Researcher: Our target is a bacterial endonuclease, and the site poses a mixed chemical problem. Its helices show nonpolar I72, A75 and I78 right beside charged R71 and R76, and its strands set L15 and V48 next to K46. A binder has to cover the greasy patches without leaving the positive charges unanswered. The binder is a nanobody, and numbering runs straight along each chain.
Target sequence: MSWSVYIILCSDDSLYTGISTDVERRFHQHQTGKGAKYFRSRQPQKIVFLDTGHCHSSAAQLEMQIKKMKRIDKARLISTRNTQVTEEK
Starting nanobody: QVQLVESGGGLVQPGGSLRLSCAASGSISDNSVMGWYRQAPGKQRELVAHIIGVGVTVYADSVKGRFTISRDNAKNTVYLQMNSLKPEDTAVYYCNEERSKPSSSPFGYRKEYDSWGQGTQVTVSS

Predicted starting complex, target first:
């Protein structure tokens, strides 16, 4: 089963990092209040980073490392390592 | 290859506003980092703000809440809206495009290429 690491740009300009086997379904869960508690006070706007093809353990490791990054380093990661971002509808 | 031309600089009073523009002569890559830097006399050039193709922005702490970077992809133009200007904002402002590649490390990148504009002077004085 393939895991993806993703980053969401939020309505308050924050960046949320997560992992999922189905990022589009997870994004919808976040939009509708059935996802992470983080989205109870802000809206997910778009996926700005997507890195597919992980096993669960490698996705979890990368997620943890991204969460430790300063915003400038996250922006560099997004600009240099991003695959195609899934288009919303 | 891409030429960058800044405009919009000038003299303003403290508390005033200016909007800088940076027009690119060709297409700006989606994986490029566009940014504004500034250099005051006798000081090193410092980051003011940058924006990446998917819309993520980063600001220097000294300008957060006062400056806004934005991008018009149709015009190949990046803007810096500067509000609540202070004398400390006085500098030459430079537009930059940076392209980078991933390095072998999971967090690493290496600069492949960058371009700089000629600069536009911003002076904040009473």
């Amino acid at each position: 089963m393939s895991w993806s690491v993703y980053i969401i740009l939020c309505s308050d300009d924050s960046l949320y990092t997560g992992i999922s086997t189905d990022v589009e379904r997870r994004f919808h869960q976040h939009q509708t209040g059935k996802g992470a508690k983080y989205f109870r006070s802000r809206q997910p706007q778009k996926i700005v980073f997507l890195d597919t093809g992980h096993c669960h353990s490698s996705a979890a490791q990368l997620e943890m490392q991204i969460k430790k990054m300063k915003r400038i380093d996250k922006a560099r990661l997004i600009s240099t390592r991003n695959t195609q971002v899934t288009e919303e509808k | 290859q891409v030429q960058l031309v800044e405009s919009g600089g000038g003299l303003v009073q403290p508390g005033g506003s200016l909007r800088l523009s940076c027009a690119a002569s060709g297409s700006i890559s989606d994986n490029s980092v566009m940014g504004w830097y500034r250099q005051a006399p006798g000081k090193q050039r410092e980051l003011v703000a940058h924006i990446i193709g998917v819309g993520v922005t980063v600001y220097a702490d000294s300008v957060k809440g006062r400056f806004t970077i934005s991008r018009d992809n149709a015009k190949n133009t990046v803007y810096l809206q500067m509000n609540s200007l202070k004398p400390e904002d006085t500098a030459v402002y430079y537009c930059n495009e940076e392209r980078s590649k991933p390095s072998s490390s999971p967090f690493g990148y290496r600069k492949e290429y960058d371009s700089w504009g000629q600069g536009t002077q911003v002076t904040v004085s009473s």
How does it sit on the site?

Modeller: Everything I say about structure or binding is computed; nobody has measured any of it at the bench. In the starting model, CDR2 covers the strands and part of the helices: binder V56 lies against target L15 and V48, V58 against R71 and I72, and the backbones of V54 and T57 hydrogen-bond to K46 and R71. CDR3 reaches along the helices, with E98 in a salt bridge to R76. This design is the first incumbent, and a mutant replaces it only if it is predicted to bind better.

Researcher: Give me a call on N31S in CDR1 with E98W in CDR3: keep, cut, or indifferent?

Modeller: Cut; predicted binding worsens by a wide margin. N31 only grazes target S79, but E98 holds the salt bridge to R76. The mutant's modelled pose is too uncertain to show what S31 or W98 touches. A likely reason is charge: tryptophan is large and aromatic but can't pair with an arginine as glutamate does. The incumbent stays.

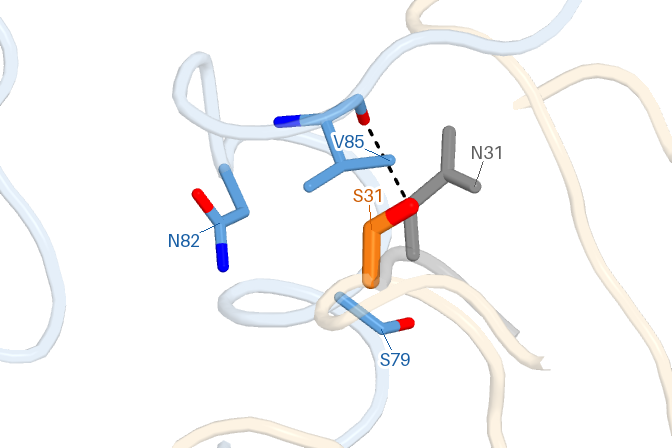
Binder N31S beside target S79, N82 and V85, with the old side chain gray, the new one orange and the target's residues blue. These views use one predicted model apiece and draw its polar contacts as dashes; the description keeps to bonds found in a majority of the models.

Researcher: Is V56T in CDR2, together with S105L and P106T in CDR3, an upgrade?

Modeller: No, a large downgrade in the prediction. V56 sits against target L15 and V48, while S105 and P106 each make slight contact with R81. No trustworthy placement emerges for the new side chains. Threonine is close to valine in size but more polar, which may suit the nonpolar L15 and V48 less well. The three replacements come as a set, so the blame can't be divided. The incumbent is unchanged.

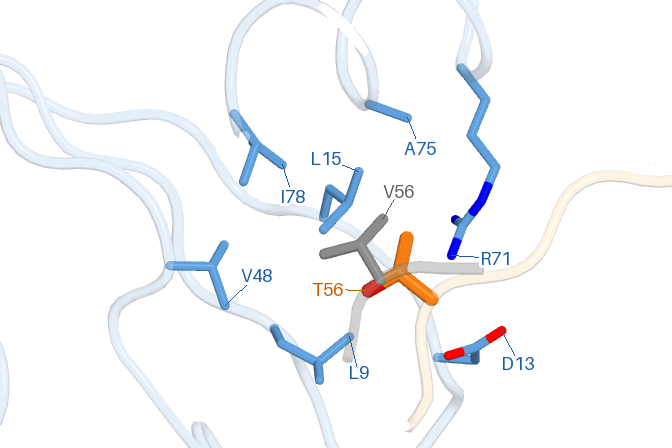
Binder V56T near target L9, D13, L15, V48, R71, A75 and I78.

Researcher: Suppose G55R, V56T and V58L were present, all in CDR2. Would this binder become a poorer binder of the target?

Modeller: Yes, a poorer one by prediction. G55 lightly meets target L9, V56 covers L15 and V48, and V58 rests on R71 and I72. The mutant's pose is again unreliable, so its contacts stay unknown. One plausible factor is that G55R brings a bulky positive side chain to a site that already has K46 and R71. The incumbent holds.

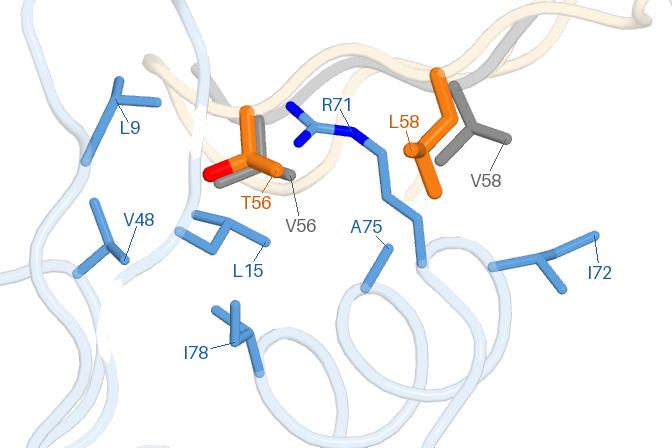
Binder V58L and V56T, laid onto the earlier design's pose, with target L9, L15, V48, R71, I72, A75 and I78.

Researcher: What verdict would you give N31K in CDR1, V56K in CDR2 and F107Y in CDR3 for binding the target?

Modeller: Unfavourable; predicted binding goes down sharply. N31 skims target S79, V56 lies on L15 and V48, and F107 stacks against Q65 and M69. The model gives no dependable view of the replacements. The likeliest problem is charge, since V56K would set a lysine against a nonpolar patch with K46 close by. F107Y is a milder change, but its own effect is hidden here. The incumbent remains.

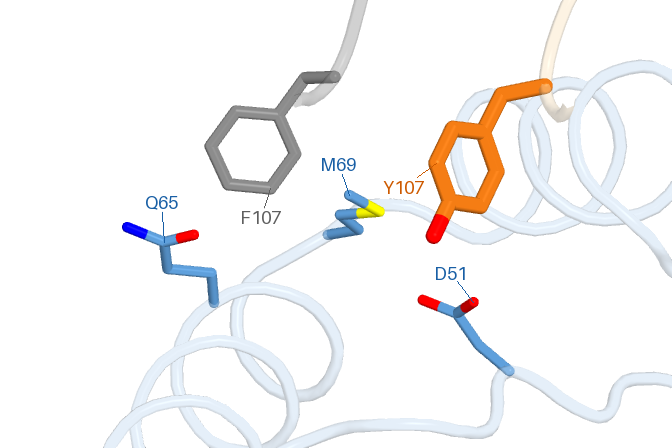
Binder F107Y, laid onto the earlier design's pose, with target D51, Q65 and M69.

Researcher: Do V33E in CDR1, T57A in CDR2 and F107M in CDR3 make this binder a better binder?

Modeller: No, a much worse one, according to the prediction. V33 touches target R76 and S79 only lightly, T57 gives a backbone hydrogen bond to R71, and F107 covers Q65 and M69. How the mutant sits is unclear. The old contacts don't explain the drop: alanine still has a backbone to offer R71, and a glutamate near R76 might even have looked attractive. The incumbent stands.

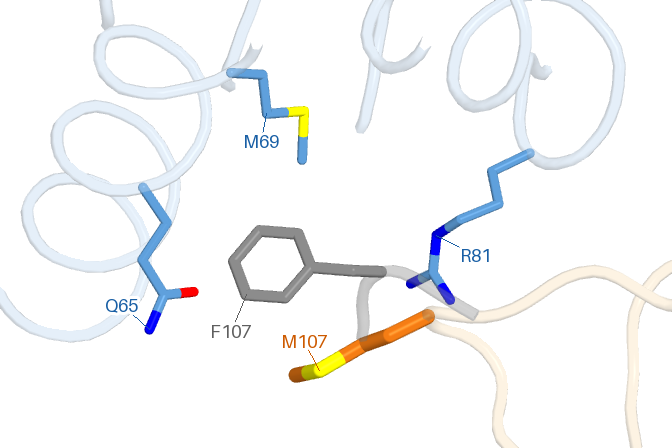
Binder F107M, laid onto the earlier design's pose, with target Q65, M69 and R81.

Researcher: Give me a call on V33N in CDR1 with F107T in CDR3: keep, cut, or indifferent?

Modeller: Keep; binding is predicted to improve. N33 still makes only light contact, now with target A75 as well as R76 and S79. T107 gives up F107's hold on Q65 and M69 for a faint touch on M69, D73 and L77. Meanwhile binder Y109 gains a hydrogen bond to D73 and lies against it. Perhaps the smaller threonine leaves Y109 room to do so. Both replacements carry forward in the new incumbent.

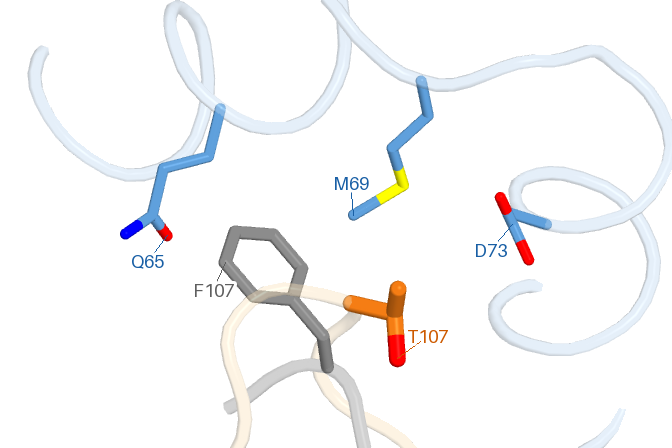
Binder F107T near target Q65, M69 and D73.

Researcher: Is G55D in CDR2, with S100V and G108V in CDR3, an upgrade?

Modeller: No, a downgrade in the prediction. D55 grazes target L9 and K46 just as G55 did. V100 keeps S100's light contact with R76, S79 and T80 and adds T83, while V108 loses G108's slight touch on L77. The larger change is that the whole pose shifts: V54 loses its backbone hydrogen bond to K46 and its contact with V48, and Y109 no longer lies against D73. Those losses probably matter, but which replacement causes the shift is unclear. The incumbent stays.

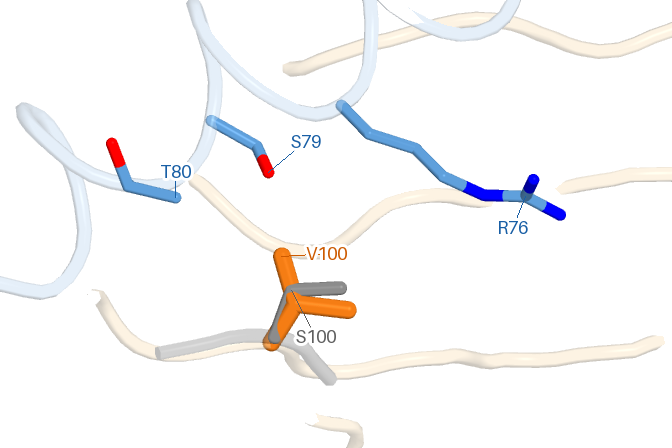
Binder S100V near target R76, S79 and T80.

Researcher: Suppose H50I in CDR2 and P102L and P106G in CDR3 were present. Would this binder become a poorer binder of the target?

Modeller: No, a better one, by prediction. In the incumbent, H50 has no lasting contact; I50 settles against target I72. L102 keeps P102's place on T80, and G106 drops a slight touch on M69. Nearby, binder I52 gains contact with A75 and S79. Nonpolar isoleucine probably suits I72 better than histidine, though the three changes aren't separated. All three join the incumbent.

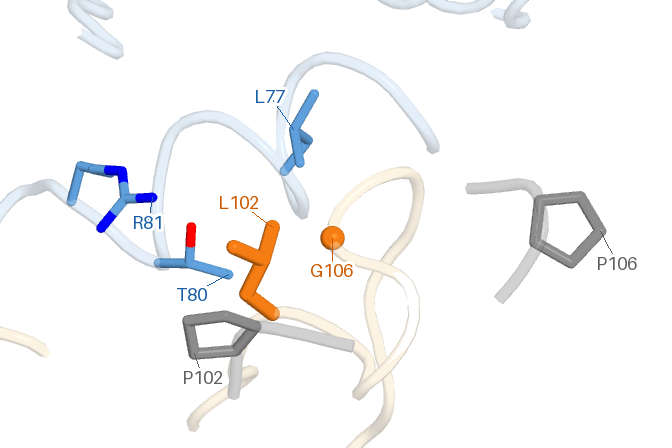
Binder P102L and P106G near target L77, T80 and R81.

Researcher: What verdict would you give I52T in CDR2 with S100V and Y109G in CDR3 for binding the target?

Modeller: Favourable; predicted binding goes up. The contacts are a trade. T52 keeps target A75 but leaves I78 and S79. V100 turns S100's light touch on R76, S79 and T80 into firm packing. G109 gives up Y109's hydrogen bond to D73, and binder Y37 and L47 lose their contacts with R76 and I72. V100's larger nonpolar side chain may help, but the contacts alone don't explain a net gain. All three replacements carry forward.

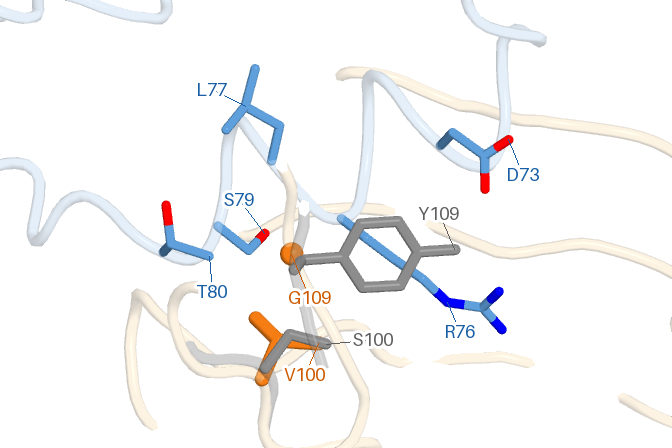
Binder Y109G and S100V near target D73, R76, L77, S79 and T80.

Researcher: Do V54E in CDR2 and G109K in CDR3 make this binder a better binder?

Modeller: No, a far worse one in the prediction, even though E54 looks busy. It keeps the backbone hydrogen bond to target K46 and the contact with V48, then adds a salt bridge to K46, a hydrogen bond to N82 and contact with I78. But the pose moves: V100 comes away from R76 and S79, and T107 from Q65. K109 finds no stable partner, and its positive charge may be unwelcome near R76. New polar bonds don't guarantee a gain if the rest of the interface slips. The incumbent stays.

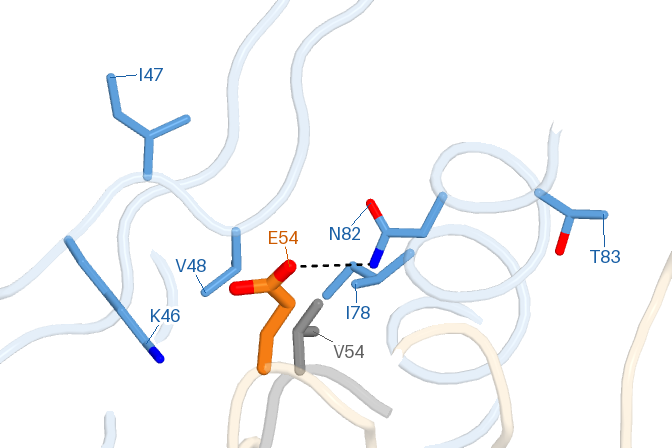
Binder V54E near target K46, I47, V48, I78, N82 and T83.

Researcher: Give me a call on N33V in CDR1, T52I in CDR2 and T107F in CDR3: keep, cut, or indifferent?

Modeller: Cut; binding is predicted to worsen. In the incumbent, N33 hydrogen-bonds to target S79, and V33 can only brush S79 and R76. The other two gain surface: I52 reaches I78 and S79 as well as A75, and F107 adds Q61 to T107's contacts with L62 and Q65. The lost hydrogen bond is a reasonable suspect, since valine's side chain can't form one. The incumbent is unchanged.

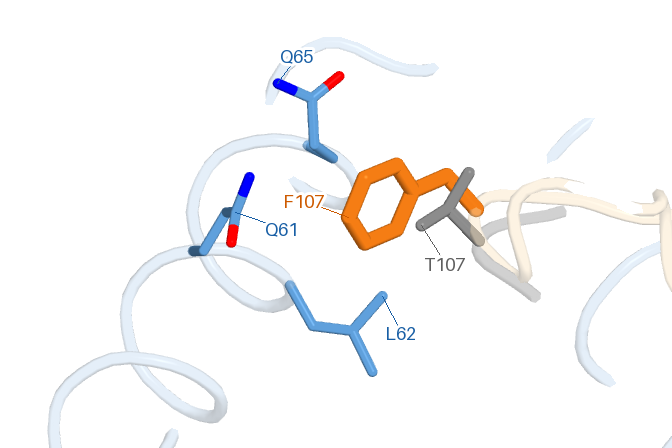
Binder T107F near target Q61, L62 and Q65.

Researcher: Is V100W with G109Y, both in CDR3, an upgrade?

Modeller: No, more of a sidegrade; predicted binding is about the same. W100 keeps target R76 but leaves S79 and T80. Y109 brings back the hydrogen bond to D73 and lies against D73 and R76, where G109 had only light contacts. N33 swaps its bond to S79 for one to the backbone of A75. The gains and losses may roughly cancel. The incumbent stays as it was.

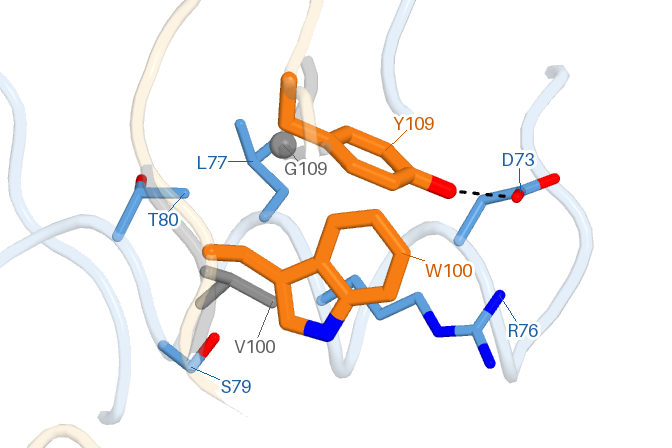
Binder V100W and G109Y near target D73, R76, L77, S79 and T80.

Researcher: Suppose V56M and T57Y in CDR2 and L102K in CDR3 were present. Would this binder become a poorer binder of the target?

Modeller: Yes, a much poorer one by prediction. M56 stays on target L15 but trades V48 and I78 for R71 and A75. Y57 keeps the hydrogen bond to R71, which comes from the backbone. K102 loses L102's contact with T80, and T52 comes off A75, while V54 picks up I78. A charged lysine is probably a poor stand-in for leucine's nonpolar packing, though M56 could share the blame. The incumbent holds.

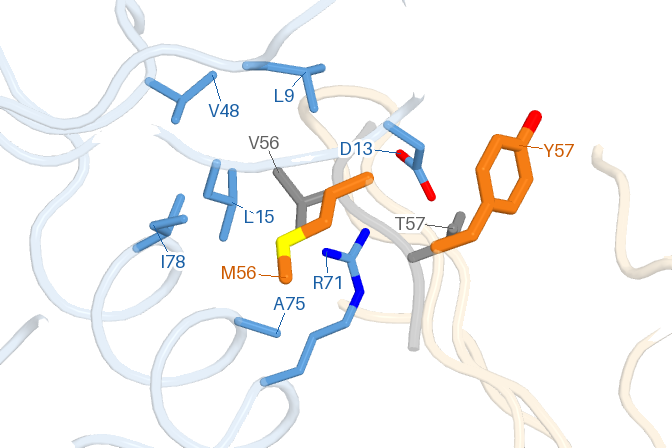
Binder V56M and T57Y near target L9, D13, L15, V48, R71, A75 and I78.

Researcher: What verdict would you give I50S and T52S in CDR2 with T107N in CDR3 for binding the target?

Modeller: Unfavourable; predicted binding falls a long way. All three contacts thin out: S50 only skims target I72, S52 has loose contact with A75, I78 and S79, and N107 loses L62 and merely brushes Q65. L102 gains Q84, which doesn't make up for it. The shared loss of nonpolar surface is the likely reason. The incumbent remains.

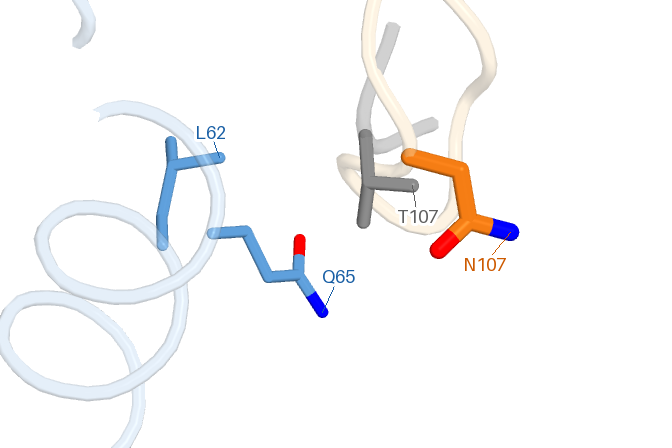
Binder T107N near target L62 and Q65.

Researcher: Do T52N in CDR2 and V100H in CDR3 make this binder a better binder?

Modeller: No, a worse one, as predicted. N52 exchanges T52's packing against target A75 for a hydrogen bond to that residue's backbone. H100 stays with R76 but loses S79 and T80. Both replacements are more polar than what they replace, which may cost nonpolar contact. The pair can't be split, and the incumbent stands.

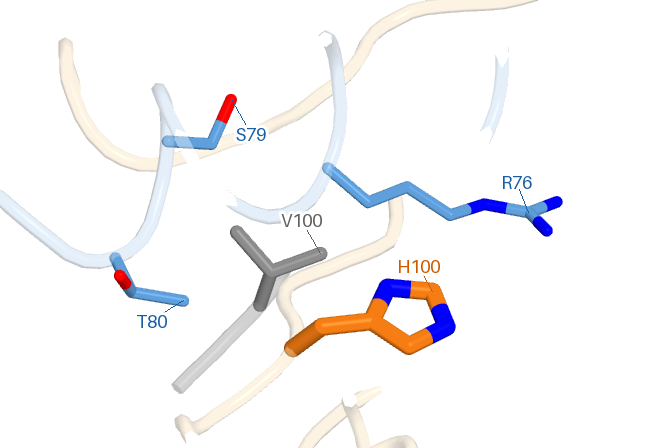
Binder V100H near target R76, S79 and T80.

Researcher: Give me a call on D30N and N31S in CDR1 with V54L in CDR2: keep, cut, or indifferent?

Modeller: Cut; binding is predicted to worsen. Yet the contacts hardly change. N30 grazes target S79 and N82 where D30 grazed Q84, S31 touches S79 as N31 did, and L54 keeps both the backbone hydrogen bond to K46 and the contact with V48. Nothing there explains the drop. The incumbent stays.

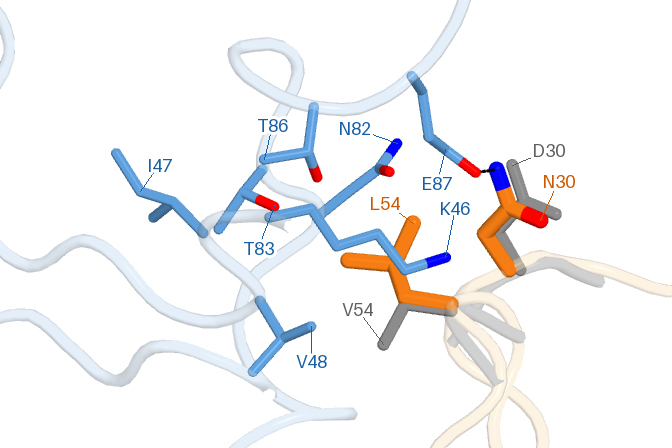
Binder V54L and D30N near target K46, I47, V48, N82, T83, T86 and E87.

Researcher: So which design is best overall?

Modeller: The mutant that brought in I52T, S100V and Y109G, on top of V33N, F107T, H50I, P102L and P106G. It is predicted to bind far better than the starting nanobody, and its modelled interface is confident.
Best design: QVQLVESGGGLVQPGGSLRLSCAASGSISDNSNMGWYRQAPGKQRELVAIITGVGVTVYADSVKGRFTISRDNAKNTVYLQMNSLKPEDTAVYYCNEERVKLSSSGTGGRKEYDSWGQGTQVTVSS

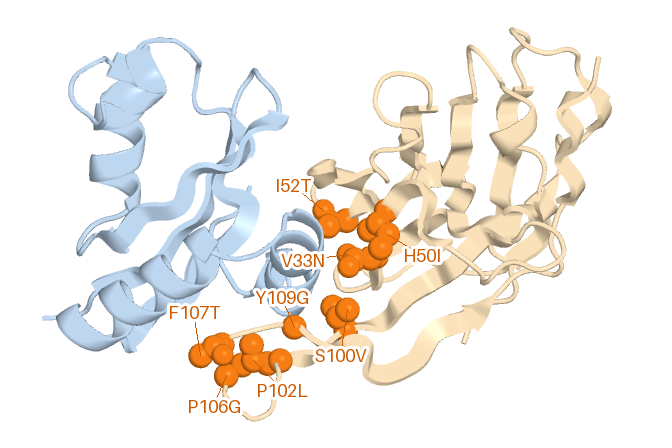
The whole final complex, with the target pale blue, the binder pale orange and the side chains that differ from the start shown as orange spheres.

Researcher: What does this target want from a binder?

Modeller: The predictions favor a snug, mostly nonpolar CDR2. Position 56 wants valine, against target L15, V48 and I78; threonine, lysine and methionine all appear in losing mutants. Valine also serves at 58, on R71 and I72, and at 54, beside V48. The backbones of 54 and 57 hold K46 and R71, so the loop's path matters as well as its side chains. Position 50 favors isoleucine on I72 over serine, and 52 favors threonine on A75, with isoleucine, serine and asparagine all in losing company.

On the helices, keep a negative charge at 98 for R76, and asparagine at 33, which can bond to S79. Position 100 suits valine, although it first appeared in a losing set; tryptophan came out level alongside G109Y, and histidine fell in a pair. Leucine at 102 covers T80, where lysine loses contact. Threonine at 107 reaches L62 and Q65, and the larger or more polar choices there all sit in losing mutants. Glycine at 109 is adequate, with tyrosine a possible alternative.

Avoid adding positive charge near K46, R71 and R76, trimming nonpolar contacts to serine, or chasing one new salt bridge at the cost of the overall pose. Since every mutant combined replacements, these are leanings for single positions, not proofs.